The target is an excisionase family DNA binding domain-containing protein from Campylobacter ureolyticus, possibly just one domain of it: MENTITKQTPRMLRASQVAKLYSVSIPTVWRLVASGKLKTIKPTANITLFKADEVDEFFTTDIRTDKKD

Our starting binder is an antibody Fv: VH: QVQLVQSGGEVKKPGASVKVSCKASGYTFTNYTISWVRQAPGQGLEWMGWINPNYGFTNYEQKFQGRVTMTTDTSTGTAYMELRSLTSDDTAVYYCARLVPSKSSKSGLFALGVWGQGTTVTVSS VL: DIQLTQSPDSLAVSLGERATINCKSSQSLFRSTSQKNVLAWYQQKPGQPPKLLIYWASTRASGVPDRFSGSGSGTDFTLTISSLQAEDVAVYYCQQSLLGLWTFGGGTKVDIK

Folding the sequences together gives this model.
Amino acid sequence: MENTITKQTPRMLRASQVAKLYSVSIPTVWRLVASGKLKTIKPTANITLFKADEVDEFFTTDIRTDKKD
Amino acid sequence: QVQLVQSGGEVKKPGASVKVSCKASGYTFTNYTISWVRQAPGQGLEWMGWINPNYGFTNYEQKFQGRVTMTTDTSTGTAYMELRSLTSDDTAVYYCARLVPSKSSKSGLFALGVWGQGTTVTVSS
Amino acid sequence: DIQLTQSPDSLAVSLGERATINCKSSQSLFRSTSQKNVLAWYQQKPGQPPKLLIYWASTRASGVPDRFSGSGSGTDFTLTISSLQAEDVAVYYCQQSLLGLWTFGGGTKVDIK
Repeated sequence: MENTITKQTPRMLRASQVAKLYSVSIPTVWRLVASGKLKTIKPTANITLFKADEVDEFFTTDIRTDKKD
Repeated sequence: QVQLVQSGGEVKKPGASVKVSCKASGYTFTNYTISWVRQAPGQGLEWMGWINPNYGFTNYEQKFQGRVTMTTDTSTGTAYMELRSLTSDDTAVYYCARLVPSKSSKSGLFALGVWGQGTTVTVSS
Repeated sequence: DIQLTQSPDSLAVSLGERATINCKSSQSLFRSTSQKNVLAWYQQKPGQPPKLLIYWASTRASGVPDRFSGSGSGTDFTLTISSLQAEDVAVYYCQQSLLGLWTFGGGTKVDIK
């Protein structure tokens, strides 16, 4: 995915990639999962992935949906 | 009306720091990420980073990592950008800008719809 | 990281004629959650902050005249000014905000011929 030049944006990220992209520690990523702020996908028992777009929306624009301007 | 009003221009010597303020009004400050963008004379726009005032998350362009700190004061609705170890290459107009609003957080509009008036920082010996 | 390349660097267009500005991204800007390409266009007139024209590649921001249109998808994007007016003399920037780190294109200066 990350090796695909100019063709596609990665759709799925591992926890280490999330941590790097948003300048947080990997334990912080897992704390956010545990608190329900980030969601994971487990295509197999040994693989945990994040939807890149959902992660980005959380870090950059997460506005609680029960409050509006 | 939504407004971002920035602090006044500054003249600094090389090696100093500058802290630019951006006072937000007309909306719920913690609901929107603030981005900082600069423009050197005769040059293009350069994204510096953003801050999410709800959680305090920041993300900085690699060029500025270690030299920039973005903070907020939610009690006053003010964002700050501090740039340290200034050189003449940091002479620029510095802008704060806010995201375009969305009806849903999940639909995310990641465009900068409201801009401050700019703060000129001049670094000269 | 995602690089944006604008072309041309400058152009001169007669009043009432079409101006076309291109922006090419090193990666697809498609965001699956919105089903949109996260590409914006800004106009900056001398001495002013940038003004948002287009977001999601083709959606005009509020108050932007119909002569401004955006098109393209994936990696190739175009801003078109269908009938250039005197007040359209400015520098135009594309900007991506797909993941974590945002970038601007280098800008395209539009002048009247």

The site has three parts. On the target's helices, L21, Y22, L32, F58 and F59, together with the loop residue V24, offer a largely hydrophobic surface that meets CDR-H2. An acidic patch of D53, D56 and E57 faces CDR-L1, CDR-L3 and CDR-H3, with T60 and T61 just beyond it. Loops flank these surfaces, from T9 to R11 on the VL side and from D62 to D69 on the VH side.

Every structure and outcome we discuss is a computed prediction, with no measurement behind it. Binder residues carry a VH or VL label and are numbered sequentially along each chain, while unlabeled residues belong to the target. Each variant is built on, and compared with, the best design so far, which we call the template.

## Variant 1

We begin with VH N54H, VH F110K and VL S28N, a combination favored by the calculation. VH F110 in CDR-H3 lies against E57 and T61, whereas the lysine forms a salt bridge with D56, a natural match for an acidic patch. VH H54 rests on I63, where the asparagine only grazed D62, and the backbone hydrogen bond of VL position 28 moves from T9 to R11.

The pose also shifts, and VH N31 and VH Y32 let go of D69, so we cannot credit any one edit. All three enter the template.

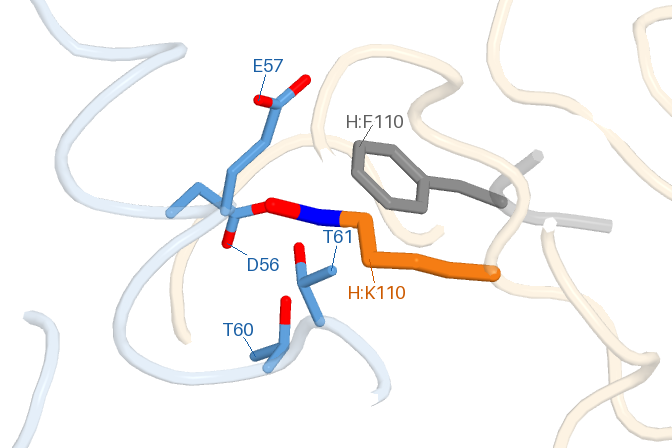
VH F110K beside D56, E57, T60 and T61, with the old side chain in gray, the new one in orange and target residues in blue, as in all the close-ups. Throughout, dashed lines are the polar contacts of just the one model drawn; the discussion ignores those that don't recur across predictions.

## Variant 2

The calculation disfavors the next set, VH N52I, VH S104G and VH S105M. VH N52 in CDR-H2 hydrogen-bonds to the backbone of F59. Isoleucine can lean on F59 but has no polar group to make that bond, and VH F57 loses its hold on F58 as well. The two CDR-H3 serines had only faint contacts, and their replacements have no lasting ones. The CDR-H2 losses are a plausible cause, and the template stays.

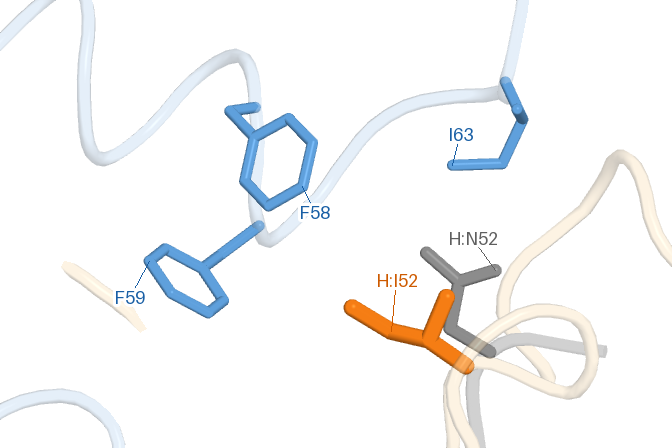
VH N52I with F58, F59 and I63.

## Variant 3

VH N31E, VH F57W and VH K110H together are strongly disfavored. No reliable pose emerges, so we can only consider what the old residues did. VH N31 holds I63, VH F57 nestles among V24, L32, F58 and F59, and VH K110 pairs with D56. Tryptophan may be too bulky for that surface, and a mostly neutral histidine is a poor stand-in for lysine's charge. None of these edits is kept.

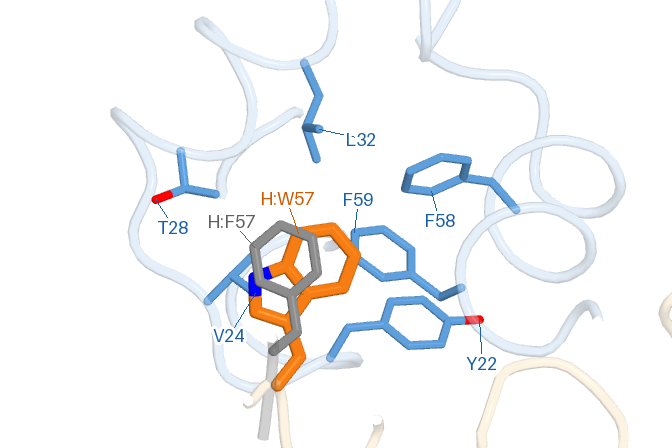
VH F57W among Y22, V24, T28, L32, F58 and F59.

## Variant 4

With VH T33I, VH V100Y and VL N28S, the calculation favors the variant. In CDR-H1, VH position 33 trades a hydrogen bond to the T60 backbone for nonpolar contact with the same residue. VH Y100 finds no stable partner, and VL position 28, now serine again, keeps its backbone bond to R11.

Elsewhere, VH S105 settles against D62 and VH K106 against E57, while VL L99 leaves D56. A better-seated CDR-H3 may account for the gain, though we cannot say which edit produces it. This becomes the template.

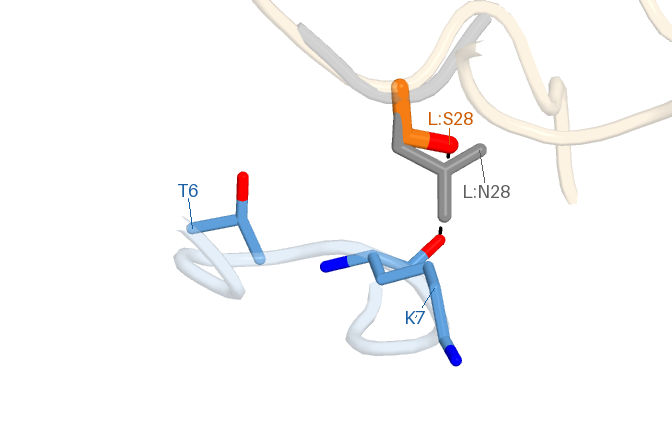
VL N28S near T6 and K7, with the old binder laid onto the new pose.

## Variant 5

The single edit VL G100F is strongly disfavored by the calculation, and the model cannot place the binder with confidence. This CDR-L3 glycine hydrogen-bonds to Y22 through its backbone. Glycine allows a close approach and backbone angles that other residues resist, so a phenyl ring probably crowds the target or distorts the loop. We keep the glycine.

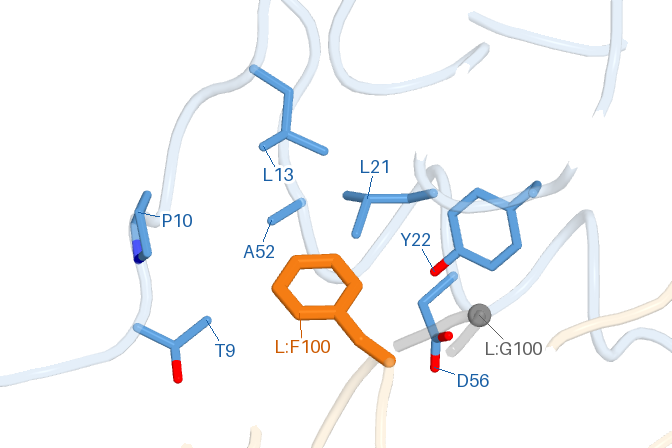
VL G100F amid T9, P10, L13, L21, Y22, A52 and D56.

## Variant 6

Next come VH I33S, VH S107K and VL R31K, which the calculation disfavors by a wide margin. VH S33 replaces packing on T60 with a bond to its backbone. VL K31 keeps the salt bridge to D56, but lacks the arginine's contact with the D56 side chain beyond that, and its hydrogen bond to the D53 backbone.

VH K107 gains a salt bridge to E57 and touches T61 and D62, and CDR-L3 picks up contacts with D56. However, VH S105 and VH K106 lose their packing. The new lysine may displace its neighbors, though the contacts hardly explain so large a drop. The template is unchanged.

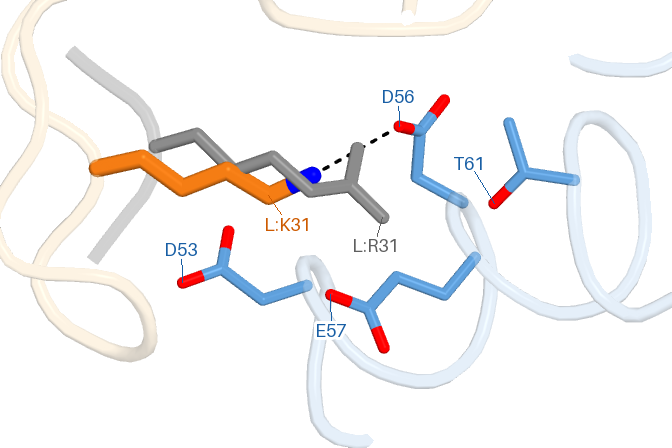
VL R31K facing D53, D56, E57 and T61.

## Variant 7

VH I33R, VH K103S and VH L109R are heavily disfavored as a group. VH R33 still lies on T60, VH S103 gives up a marginal contact with T65, and VH R109, where leucine only brushed T61, makes a salt bridge with D62. Meanwhile VH W50 comes off Y22 and T60, and VH N52 loses its bond to F59. The long arginine at VH position 33 may push CDR-H2 aside, at a cost the new charge pair does not repay. We discard all three.

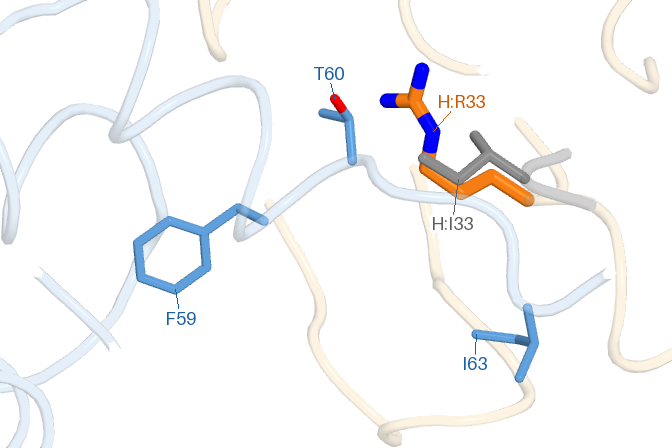
VH I33R next to F59, T60 and I63.

## Variant 8

For VH Y55R, VL L98M and VL L101Y, the calculation disfavors the change. VH Y55 covers F58, and arginine gives that up while bringing a positive charge close to K37. VL position 98 stays peripheral, and VL Y101 keeps the contact with L21 and adds a hydrogen bond to the K20 backbone. Lost packing and charge repulsion likely outweigh that bond, and the template stands.

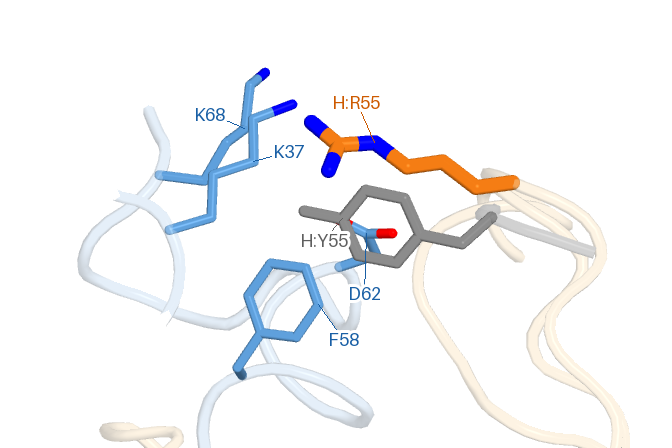
VH Y55R with K37, F58, D62 and K68.

## Variant 9

Combining VH F57R, VH K106D and VL L98Q gives a strongly disfavored variant, with no dependable pose. The first edit puts a charge where a ring sat on F58 and F59. The second turns the salt-bridge partner of E57 into another acid. Either could be damaging, while VL L98 had little contact to lose. Nothing carries forward.

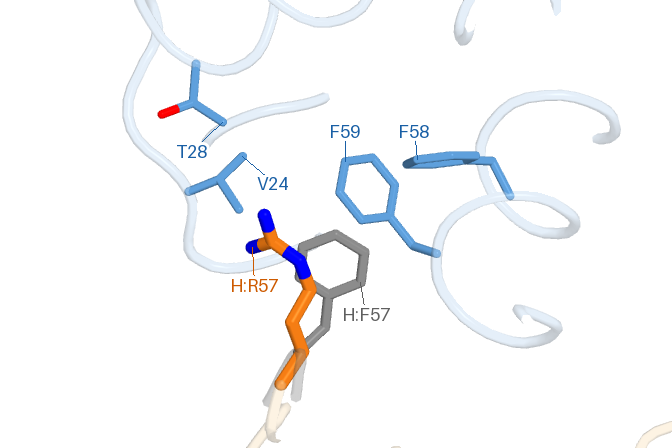
VH F57R beside V24, T28, F58 and F59.

## Variant 10

The calculation disfavors VH Y32I with VH F57M and VH S104E. Methionine still reaches F58 and F59, though a flexible chain may fit them less well than a flat ring. VH position 32 remains marginal, and VH E104 loses the serine's light touch on D62 and T65. CDR-H3 gains hydrogen bonds to D62 and T60 but loses the packing of VH S105. No clear cause stands out, and we keep the template.

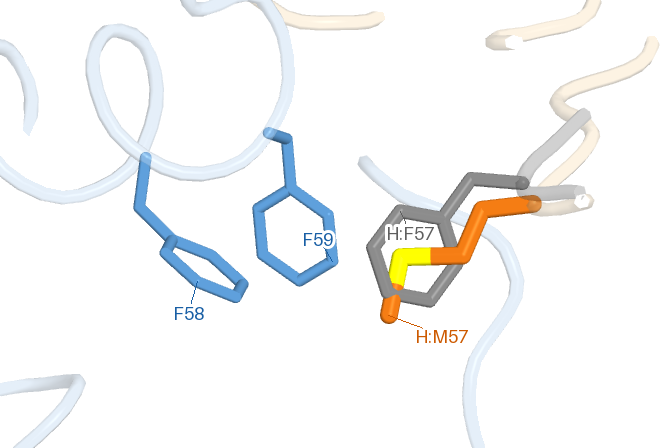
VH F57M against F58 and F59.

## Variant 11

Now take VH S105F, VH K110D and VL R31G, which are sharply disfavored and yield no trustworthy complex. In the template, VH K110 and VL R31 both form salt bridges with D56. Here one becomes an acid and the other loses its side chain, while a bulky ring replaces the serine against D62. Removing both positive partners of D56 is the likeliest explanation, and the edits are dropped.

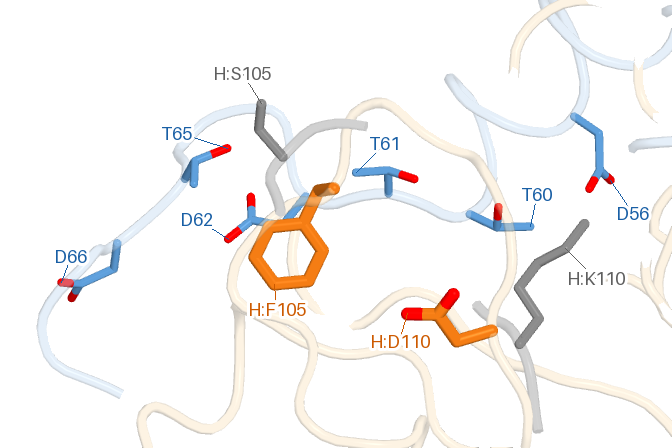
VH S105F and VH K110D with D56, T60, T61, D62, T65 and D66.

## Variant 12

VH F57Y, VL L99F and VL L101I make a variant that is disfavored by the calculation. The tyrosine adds V24 to its contacts with F58 and F59, and VL F99 spreads from A52 onto R11 and D56. VH N31 also gains a backbone bond to I63. Against that, VL I101 nearly leaves L21, VH S105 leaves D62, and VL S32 loses its backbone bond to D53. The larger side chains may gain contact at their neighbors' expense. The template remains.

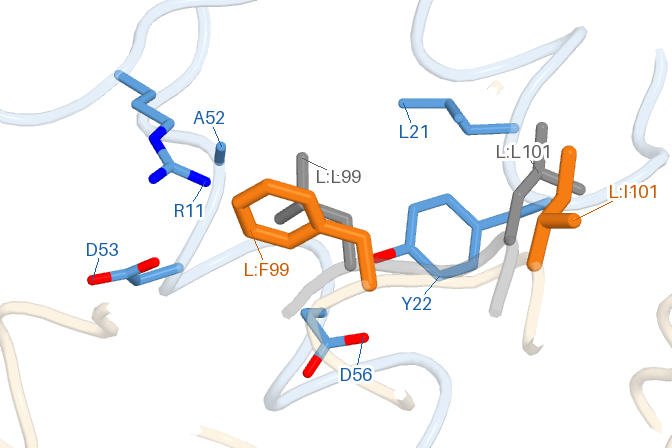
VL L99F and VL L101I among R11, L21, Y22, A52, D53 and D56.

## Variant 13

The set VH W50Y, VH Y55F and VH S105P comes out disfavored. VH W50 spans Y22 and T60, whereas the smaller tyrosine reaches only T60. VH F55 keeps F58 and adds K37, and VH P105 exchanges packing on D62 for a backbone bond to T61. The missing cover over Y22 is a reasonable suspect, although it is not tested alone. We stay with the template.

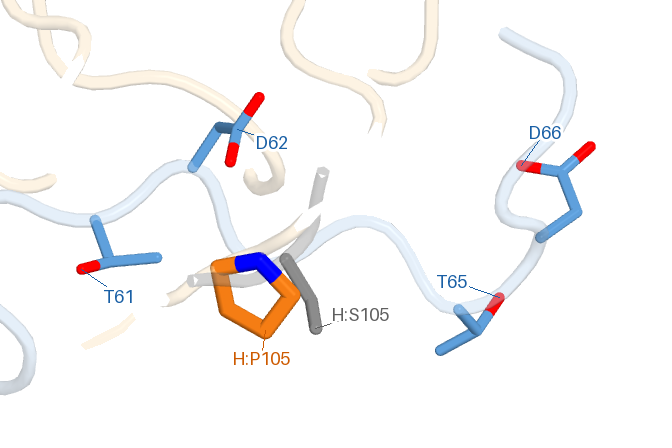
VH S105P near T61, D62, T65 and D66.

## Variant 14

On its own, VH G108V is disfavored by the calculation. The glycine only skims T61, while valine presses on E57. In turn, VH K106 loses its packing on E57 and VH S105 its packing on D62. The branched side chain seems to reshape CDR-H3, placing a nonpolar group against an acid that lysine suits better. The glycine stays.

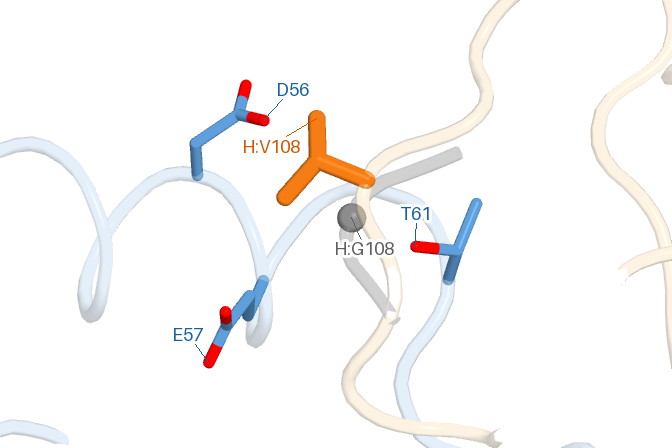
VH G108V beside D56, E57 and T61.

## Variant 15

The calculation disfavors the trio VH N52Q, VH S102G and VL S32P. Glutamine preserves the bond to the F59 backbone but loses the asparagine's contact with I63, and VH position 102 stays on the fringe near T65. VL S32 hydrogen-bonds to D53 through both backbone and side chain. Proline, with neither an amide hydrogen nor a hydroxyl, makes neither bond. Either loss could matter, and the template holds.

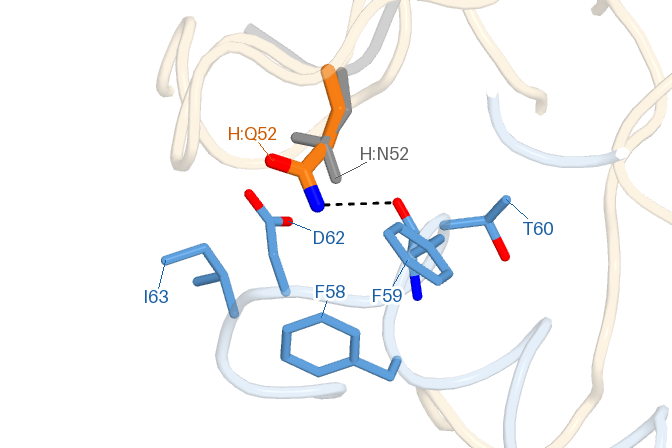
VH N52Q with F58, F59, T60, D62 and I63.

## Variant 16

Together, VH T58V, VL L99Q and VL G100P are strongly disfavored, and the binder has no well-defined placement. VH T58 has little contact with the target, but VL L99 rests on A52 and VL G100 bonds to Y22. Glutamine makes the first of these contacts polar, and proline stiffens the backbone at the second. This fits a need for glycine there, as in variant 5, without isolating it. We keep none of them.

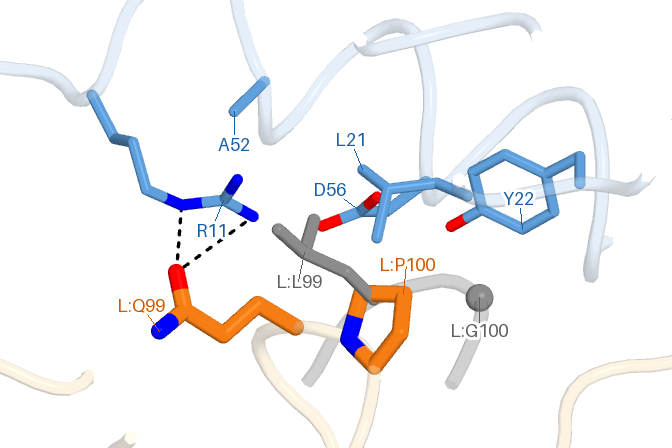
VL L99Q and VL G100P with R11, L21, Y22, A52 and D56.

## Variant 17

VL F30S, made alone, is favored by the calculation. The CDR-L1 phenylalanine scarcely reaches Q8, whereas the serine forms a backbone hydrogen bond to R11. VL S32 gains contact with P10, VH K110 with D56, and VH Y55 with K37. Since the new bond comes from the backbone, the benefit probably lies in removing an underused ring and letting the loop settle. The edit joins the template.

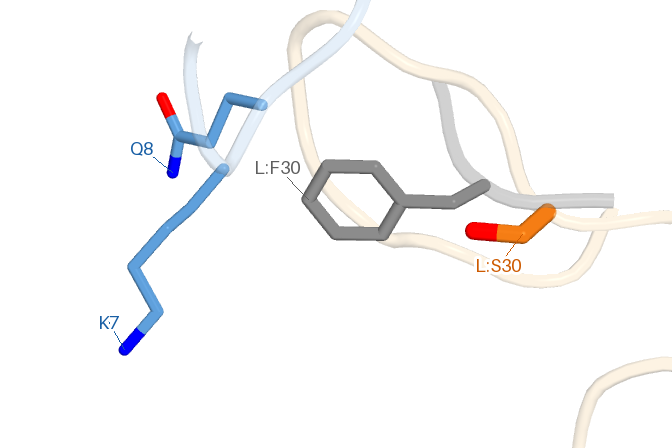
VL F30S near K7 and Q8.

## What the target wants

The best design overall is variant 17: VH: QVQLVQSGGEVKKPGASVKVSCKASGYTFTNYIISWVRQAPGQGLEWMGWINPHYGFTNYEQKFQGRVTMTTDTSTGTAYMELRSLTSDDTAVYYCARLYPSKSSKSGLKALGVWGQGTTVTVSS VL: DIQLTQSPDSLAVSLGERATINCKSSQSLSRSTSQKNVLAWYQQKPGQPPKLLIYWASTRASGVPDRFSGSGSGTDFTLTISSLQAEDVAVYYCQQSLLGLWTFGGGTKVDIK

It carries VH T33I, VH N54H, VH V100Y, VH F110K and VL F30S. The calculation strongly favors it over the start and models its interface with confidence.

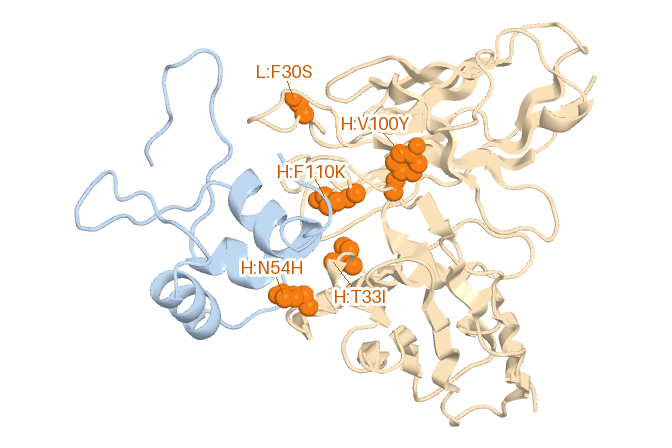
The whole final complex, with the target in pale blue, the binder in pale orange and side chains that differ from the start as orange spheres.

On the hydrophobic surface, the predictions favor the aromatic residues of CDR-H2: VH W50 over Y22 and T60, VH Y55 on K37, F58 and I63, and VH F57 among V24, L32, F58 and F59. Around them, VH N52 and VH N59 supply short amides that bond to the target's backbone, VH I33 covers T60, and VH H54 covers I63.

At the acidic patch, they favor well-placed positive charge, with VH K110 and VL R31 on D56 and VH K106 on E57, along with the small hydroxyl residues VL S32 and VL T33 near P10, R11 and D53. Extra basic residues in CDR-H3 come only in disfavored variants, even when they form salt bridges.

The clearest advice, because it comes from single edits, is to stay small: glycine at VL 100 and VH 108, and serine in place of phenylalanine at VL 30. More tentatively, the predictions argue against acids facing D56 and E57, arginine on the hydrophobic surface or near K37, and proline where the binder's backbone hydrogen-bonds to D53 or Y22.